The target is tRNA (adenine(22)-N(1))-methyltransferase from an unclassified Pseudomonas.

Target sequence: MNENTLSQRLERVAAHVPQGARLADIGSDHGYLPIALKLRGIIVGAIAGEVARTPFQSAQRMVRKHELQDVIDVRLGSGLSVLQPDDAVGAVTMCGMGGETIRDILAADHQRLSGNELLVLQPNVREWVTRGWLNDHGYRIVHEEMLEENAFTYEIVVARRGDGPRYTPQECYFGPLLMAERSPLFLAKWRLNLQRKQRVMASWPKARDVPEAKRQEVGQQVQWITELLG

Starting binder sequence: SRREKKIKKLIELFKEFAKARKVSPEVIKQLKAFEKTIKNLSDSELKNAFNRLIEQAEEDEDSPDGEDSEEADELKKEIIKILKELI

Modelled complex:
Amino acid sequence: MNENTLSQRLERVAAHVPQGARLADIGSDHGYLPIALKLRGIIVGAIAGEVARTPFQSAQRMVRKHELQDVIDVRLGSGLSVLQPDDAVGAVTMCGMGGETIRDILAADHQRLSGNELLVLQPNVREWVTRGWLNDHGYRIVHEEMLEENAFTYEIVVARRGDGPRYTPQECYFGPLLMAERSPLFLAKWRLNLQRKQRVMASWPKARDVPEAKRQEVGQQVQWITELLG
Amino acid sequence: SRREKKIKKLIELFKEFAKARKVSPEVIKQLKAFEKTIKNLSDSELKNAFNRLIEQAEEDEDSPDGEDSEEADELKKEIIKILKELI
Repeated sequence: MNENTLSQRLERVAAHVPQGARLADIGSDHGYLPIALKLRGIIVGAIAGEVARTPFQSAQRMVRKHELQDVIDVRLGSGLSVLQPDDAVGAVTMCGMGGETIRDILAADHQRLSGNELLVLQPNVREWVTRGWLNDHGYRIVHEEMLEENAFTYEIVVARRGDGPRYTPQECYFGPLLMAERSPLFLAKWRLNLQRKQRVMASWPKARDVPEAKRQEVGQQVQWITELLG
Repeated sequence: SRREKKIKKLIELFKEFAKARKVSPEVIKQLKAFEKTIKNLSDSELKNAFNRLIEQAEEDEDSPDGEDSEEADELKKEIIKILKELI
């Protein structure tokens, strides 16, 4: 993957970025996504946020290599804290992170968002944590999709502030739009998840010191997955 | 090549990490499938894939057999160090 050739995971993210938007790419990997989108004429400009100095410097070098420093602003900072009121961001991407990390980034500084942005999120794991935060903070999930790349299954969640249905905890767990579609990839994911959780529960003899809250959580998840597949 | 040696080291370290974490058979199967694609990946995609493998193995930490992760934590640090050298 490079600024001219994105992975399929990032191509699917890129496909949801609105034409003519200013993009905020949080945790940008060398700036590949915003650079690619700018070179393709999709975005008018971008902020590439990096929390650590080495990735920040790498993104700066790549932006300079393409002579894009006037339209792509690389900023060192934690998550959404890099955004300023006059940045006029129309889309936000957060890719290749855990669902808890995306939730924490949103929870820390979501007030820096105007409310007009499209969120294009790619959580690697615990996707339901991200959906739960969106549900609790007035976001409507407008698109969900799954893909398989390099033996991994990835999910993309696209959300916008606005009126919409309140999702149940079960819908946040599976993805409300993914549940409605029931693609073969979605069903395969949850069959494997069910097998794993059942094996975990089978390793909990009655004398084991497993916290009650944990046992109830996994038990609820097994019940939900069983109903989903049944 | 030096890149190929780093990739072999990453695979070896992740296998040791997975053993220390007592990960599920599903994580092991995924590593094996990933190994078939690994030589065609860019350094950025390698980093993403190994971070995803680590995250998936840590999700399995909910297993009752996930006690004593000090060895796993050290192996994780070594994996991350090599990944930083690729980029």

All structures and binding effects here are model predictions, so experiments might show something different.

## Mutant 1

What do E26P, Q30M and N48E do to the starting binder?

Prediction: A loss. In binder helix 2, P26 gives up a salt bridge to target R199, and M30 cannot keep glutamine's hydrogen bond to the target's A151 backbone. In helix 3, E48 pairs with target R9, apparently too little compensation. The starting design stays.

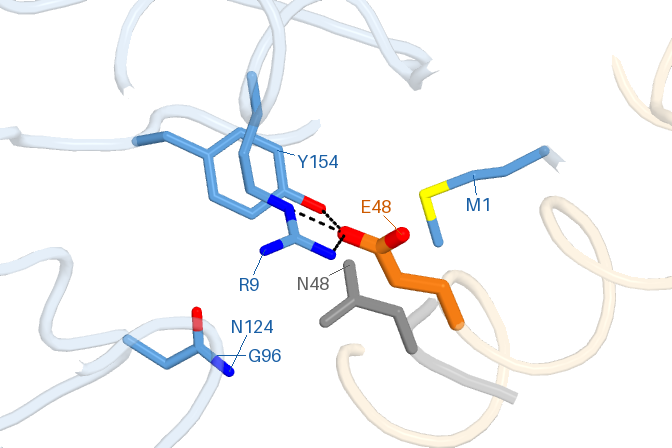
N48E near target R9 and Y154, with the old side chain gray, the new one orange and target residues blue. Only one of the repeated predictions is pictured each time, with dashes for its possible hydrogen bonds; the text follows the consensus of the predictions, so the two can differ.

## Mutant 2

How does the binder fare with S24D and R52H?

Prediction: The pair is helpful. Loop residue S24 only grazed the target, whereas D24 lies against R196 and forms a salt bridge with R199, replacing the one from binder E26. In helix 3, H52 loses a hydrogen bond to the target's T153 backbone but adds packing against Y154. Either substitution could be responsible, and both carry forward.

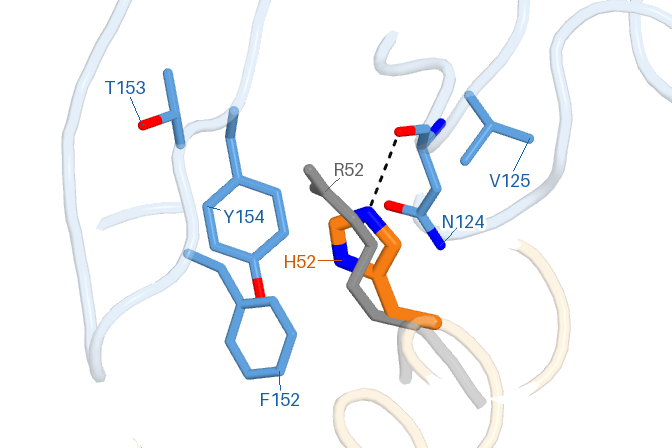
R52H beside target N124, F152, T153 and Y154.

## Mutant 3

What if the best design so far takes E45L and D60T?

Prediction: A large loss. Binder E45, in helix 3, touched target M1 and S7 and formed a salt bridge with R9, while leucine keeps only M1. Loop position 60 has little contact either way, so removing the glutamate is the likelier cause. Both are dropped.

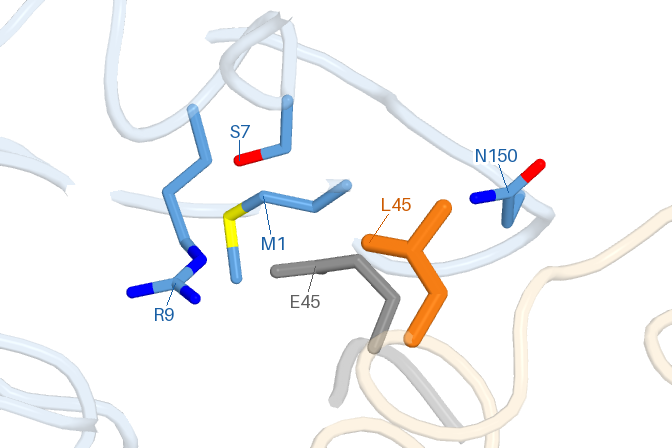
E45L near target M1, S7 and R9.

## Mutant 4

Do E26W, L41T and N48T make a difference?

Prediction: Together they are harmless, without being helpful. Binder W26 adds target R196 to the existing contact with L192, while T41 largely withdraws from target N150. T48 hydrogen-bonds to target R9 instead of Y154. These trades may cancel, and none is kept.

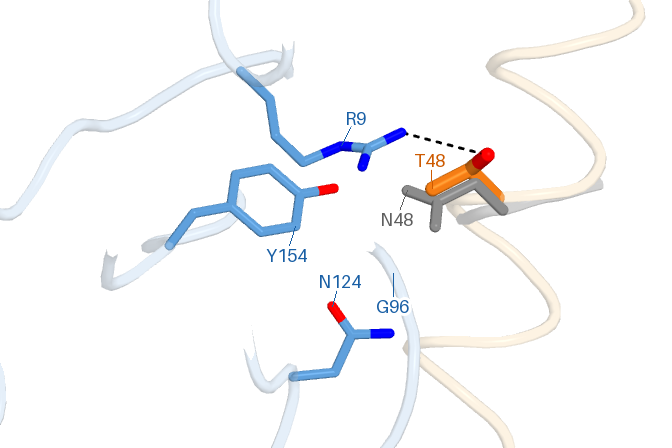
N48T among target R9, G96, N124 and Y154.

## Mutant 5

What follows from F34I, E45T and E61K?

Prediction: Essentially no change. Binder I34 rests on target F152 as phenylalanine did, and loop position 61 loses only a faint contact with target K214. T45 gives up the salt bridge to target R9, so that bridge seems dispensable, at least with a small polar replacement. The best design so far stands.

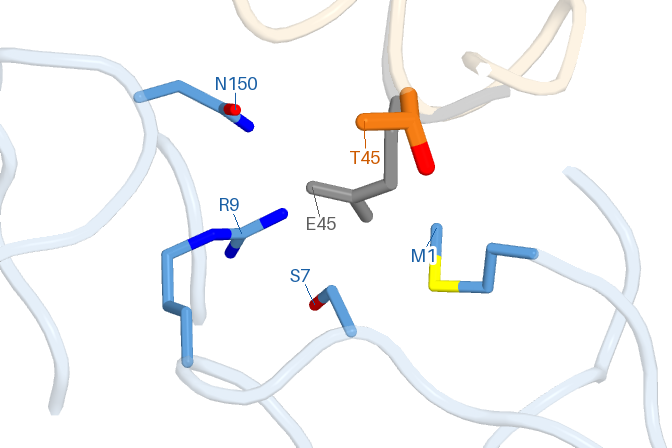
E45T near target M1, R9 and N150.

## Mutant 6

How do D24Y, A49V and E55G work out?

Prediction: The combination is harmful. Binder Y24 trades the salt bridge with target R199 for packing and a hydrogen bond to its backbone. In helix 3, V49 still meets target F152, but G55 has no side chain to lay against V125. Any of these could contribute, and all are discarded.

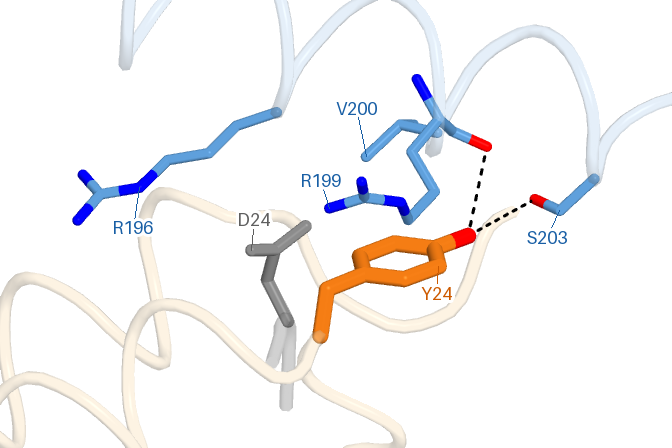
D24Y beside target R196, R199 and V200.

## Mutant 7

What about the loop substitutions L41K, E61H and D65S?

Prediction: Neither gain nor loss. Binder K41 adds a hydrogen bond to target N150, S65 makes one to target R208, and H61 finds no lasting partner. Extra hydrogen bonds from loops may be worth little when water can supply them too. Nothing carries forward.

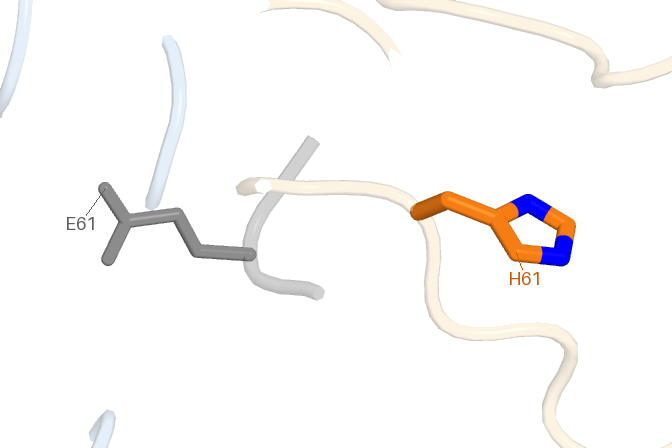
E61H, with the old binder overlaid on the new pose and no target residue near enough to draw.

## Mutant 8

What happens with D24I, S44R and E45P?

Prediction: A large loss. The binder has no reliable modelled placement, so its new contacts cannot be read. The substitutions remove D24's charge pairing with target R199, the serine that bonded to target D29, and E45. Proline may also distort helix 3. The mutant is set aside.

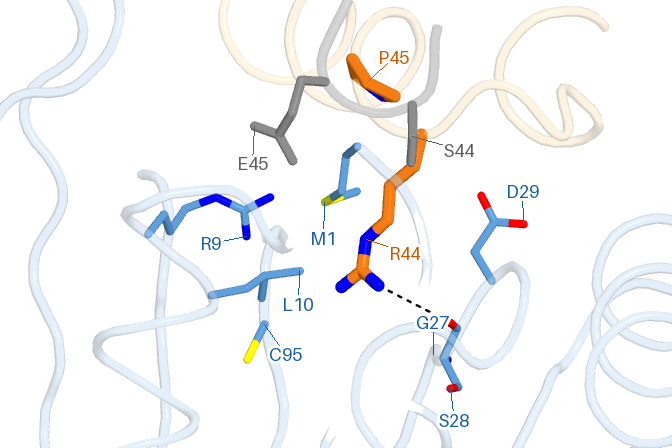
S44R and E45P near target M1, R9 and D29.

## Mutant 9

How does helix 3 respond to E45I and A49L?

Prediction: The pair is very harmful. Binder I45 keeps target M1 and S7 but loses the bridge to R9, while L49 reaches N150 as well as F152. Since threonine was tolerated at 45, a larger hydrophobic group may suit these polar surroundings poorly, or leucine may crowd position 49. Neither is retained.

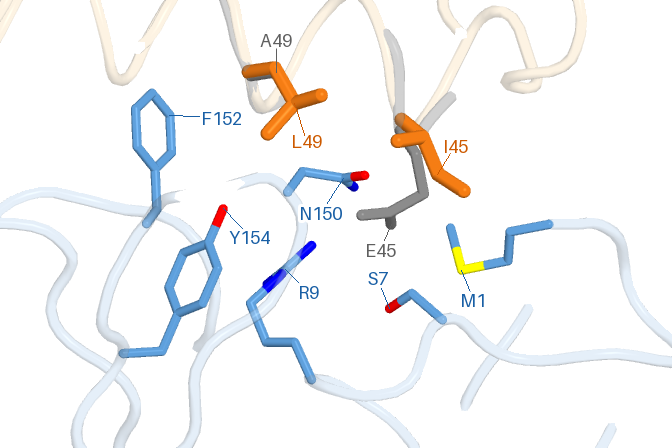
E45I and A49L near target M1, R9, N150 and F152.

## Mutant 10

What do K9E, K47R and I87Q bring?

Prediction: A gain. In binder helix 3, K47 had no stable partner, but R47 forms a salt bridge with target D29 and a hydrogen bond with H30. The binder's terminal Q87 loosens its contact with target H30, and position 9 in helix 1 stays out of the interface. Arginine's new bonds are a plausible cause, though untested alone. All three are kept.

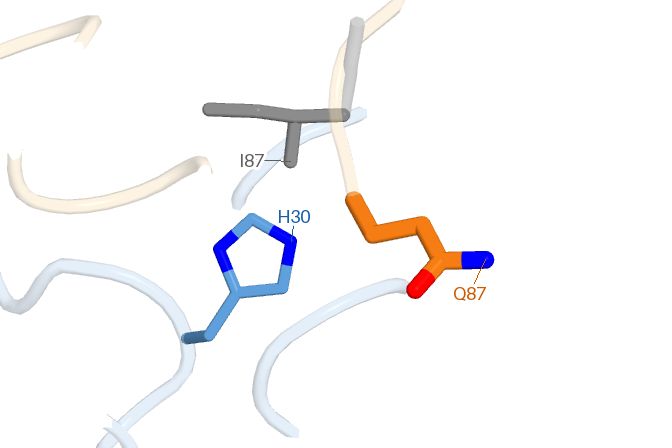
I87Q beside target H30.

## Mutant 11

Where do E26I, N48H and Q56M lead?

Prediction: They are helpful as a set. Binder I26 packs against target R196 as well as L192. H48 keeps the hydrogen bond to target Y154, adds one to R9, and fits its ring against both and G96. M56 adds contact with target F152, though binder R47 lets go of target H30. Fuller packing may explain the gain, and this becomes the best design so far.

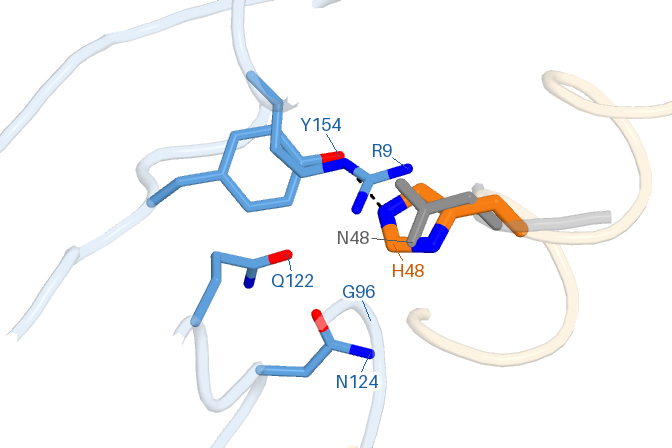
N48H among target R9, G96 and Y154.

## Mutant 12

Do the loop substitutions L41N, D62P and E67A matter?

Prediction: They are harmless, with no gain. Binder N41 swaps packing for a hydrogen bond at target N150. P62 meets target V210, but binder P64 leaves W204 and A207, and position 67 stays unengaged. The contacts seem merely rearranged, and none of the substitutions is adopted.

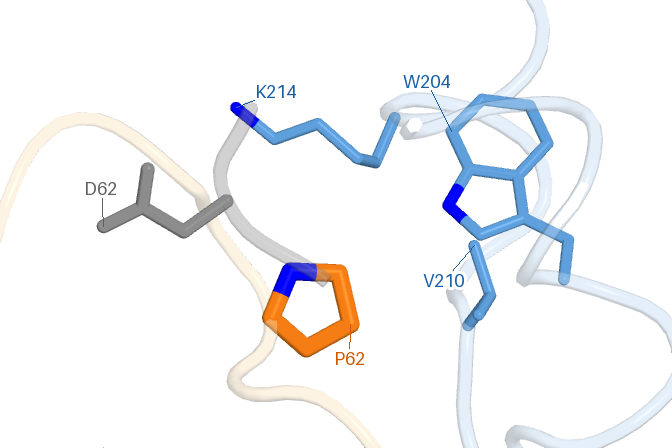
D62P near target W204, V210 and K214, with the old binder overlaid on the new pose.

## Mutant 13

What comes of P25A, T37M and E55G?

Prediction: A loss. In binder helix 2, A25 sheds a marginal contact with target R199, and M37 touches target N150 as threonine did. G55 forfeits hydrogen bonds to target N124 and the G98 backbone, plus most contact with V125. Both mutants containing E55G lose ground, which suggests the glutamate matters. All three are dropped.

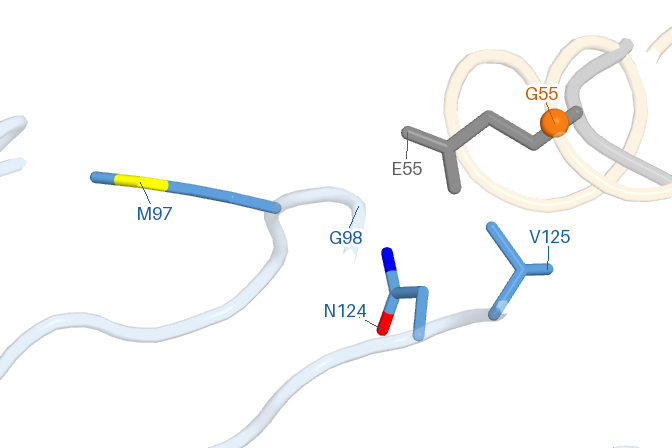
E55G near target G98, N124 and V125.

## Mutant 14

How do S44G and P64K fare?

Prediction: No appreciable change. Binder G44 loses the hydrogen bond to target D29, and K64 moves from target W204, A207 and V210 to V200. New contacts may compensate, including binder R47's restored bond to target H30. The best design so far is unchanged.

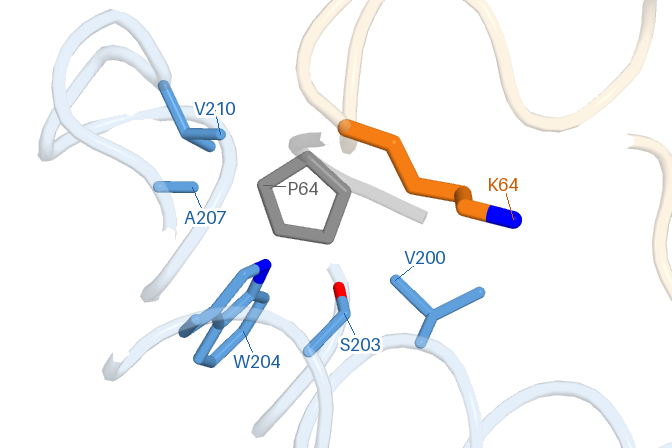
P64K near target V200, W204, A207 and V210.

## Mutant 15

What is the effect of D24F, E45R and D62V?

Prediction: A large loss. Binder F24 loses hold of target R196 and R199. R45 leaves target M1 for S7 and the L6 backbone, bringing positive charge to a site near target R9. V62 packs against target V200. Lost or reversed charge at 24 and 45 plausibly explains the result, and the mutant is rejected.

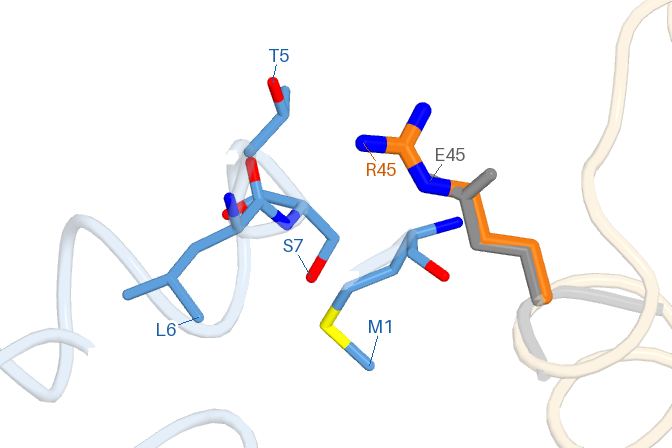
E45R near target M1, L6 and S7.

## What the predictions favor

The best design overall is mutant 11, a large predicted gain over the start, with a confidently modelled interface. It carries K9E, S24D, E26I, K47R, N48H, R52H, Q56M and I87Q.

Final binder sequence: SRREKKIKELIELFKEFAKARKVDPIVIKQLKAFEKTIKNLSDSELRHAFNHLIEMAEEDEDSPDGEDSEEADELKKEIIKILKELQ

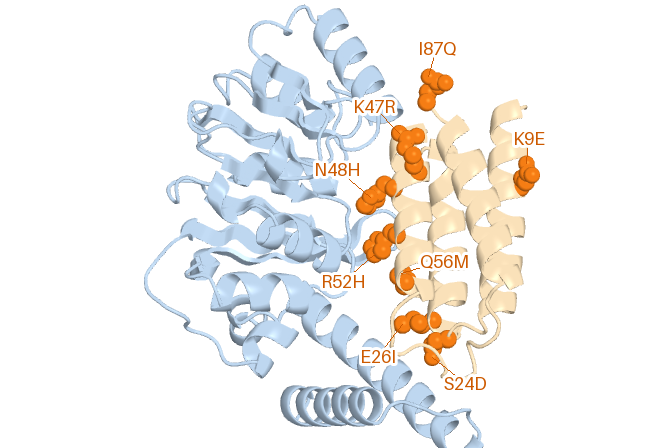
The final complex, with the target pale blue, the binder pale orange and side chains that differ from the start as orange spheres.

Because substitutions came in groups, individual preferences are inferences. The predictions favor surrounding target F152 with binder Q30, F34, A49, H52, L53 and M56, and setting histidines at 48 and 52 against target Y154. They favor complementary charges: binder D24 and E59 for target R199 and R196, and binder R47 for target D29. Hydrophobic I26 suits target L192, and binder E55 supplies hydrogen bonds around target N124 and G98.

Binder position 45 appears to prefer glutamate and tolerate threonine, while every mutant with leucine, isoleucine, proline or arginine there shows a large predicted loss. The predictions also argue against hydrophobic or aromatic residues at 24, larger side chains at 49 and glycine at 55. Binder position 41 and the loop positions tried from 61 to 67 look more forgiving.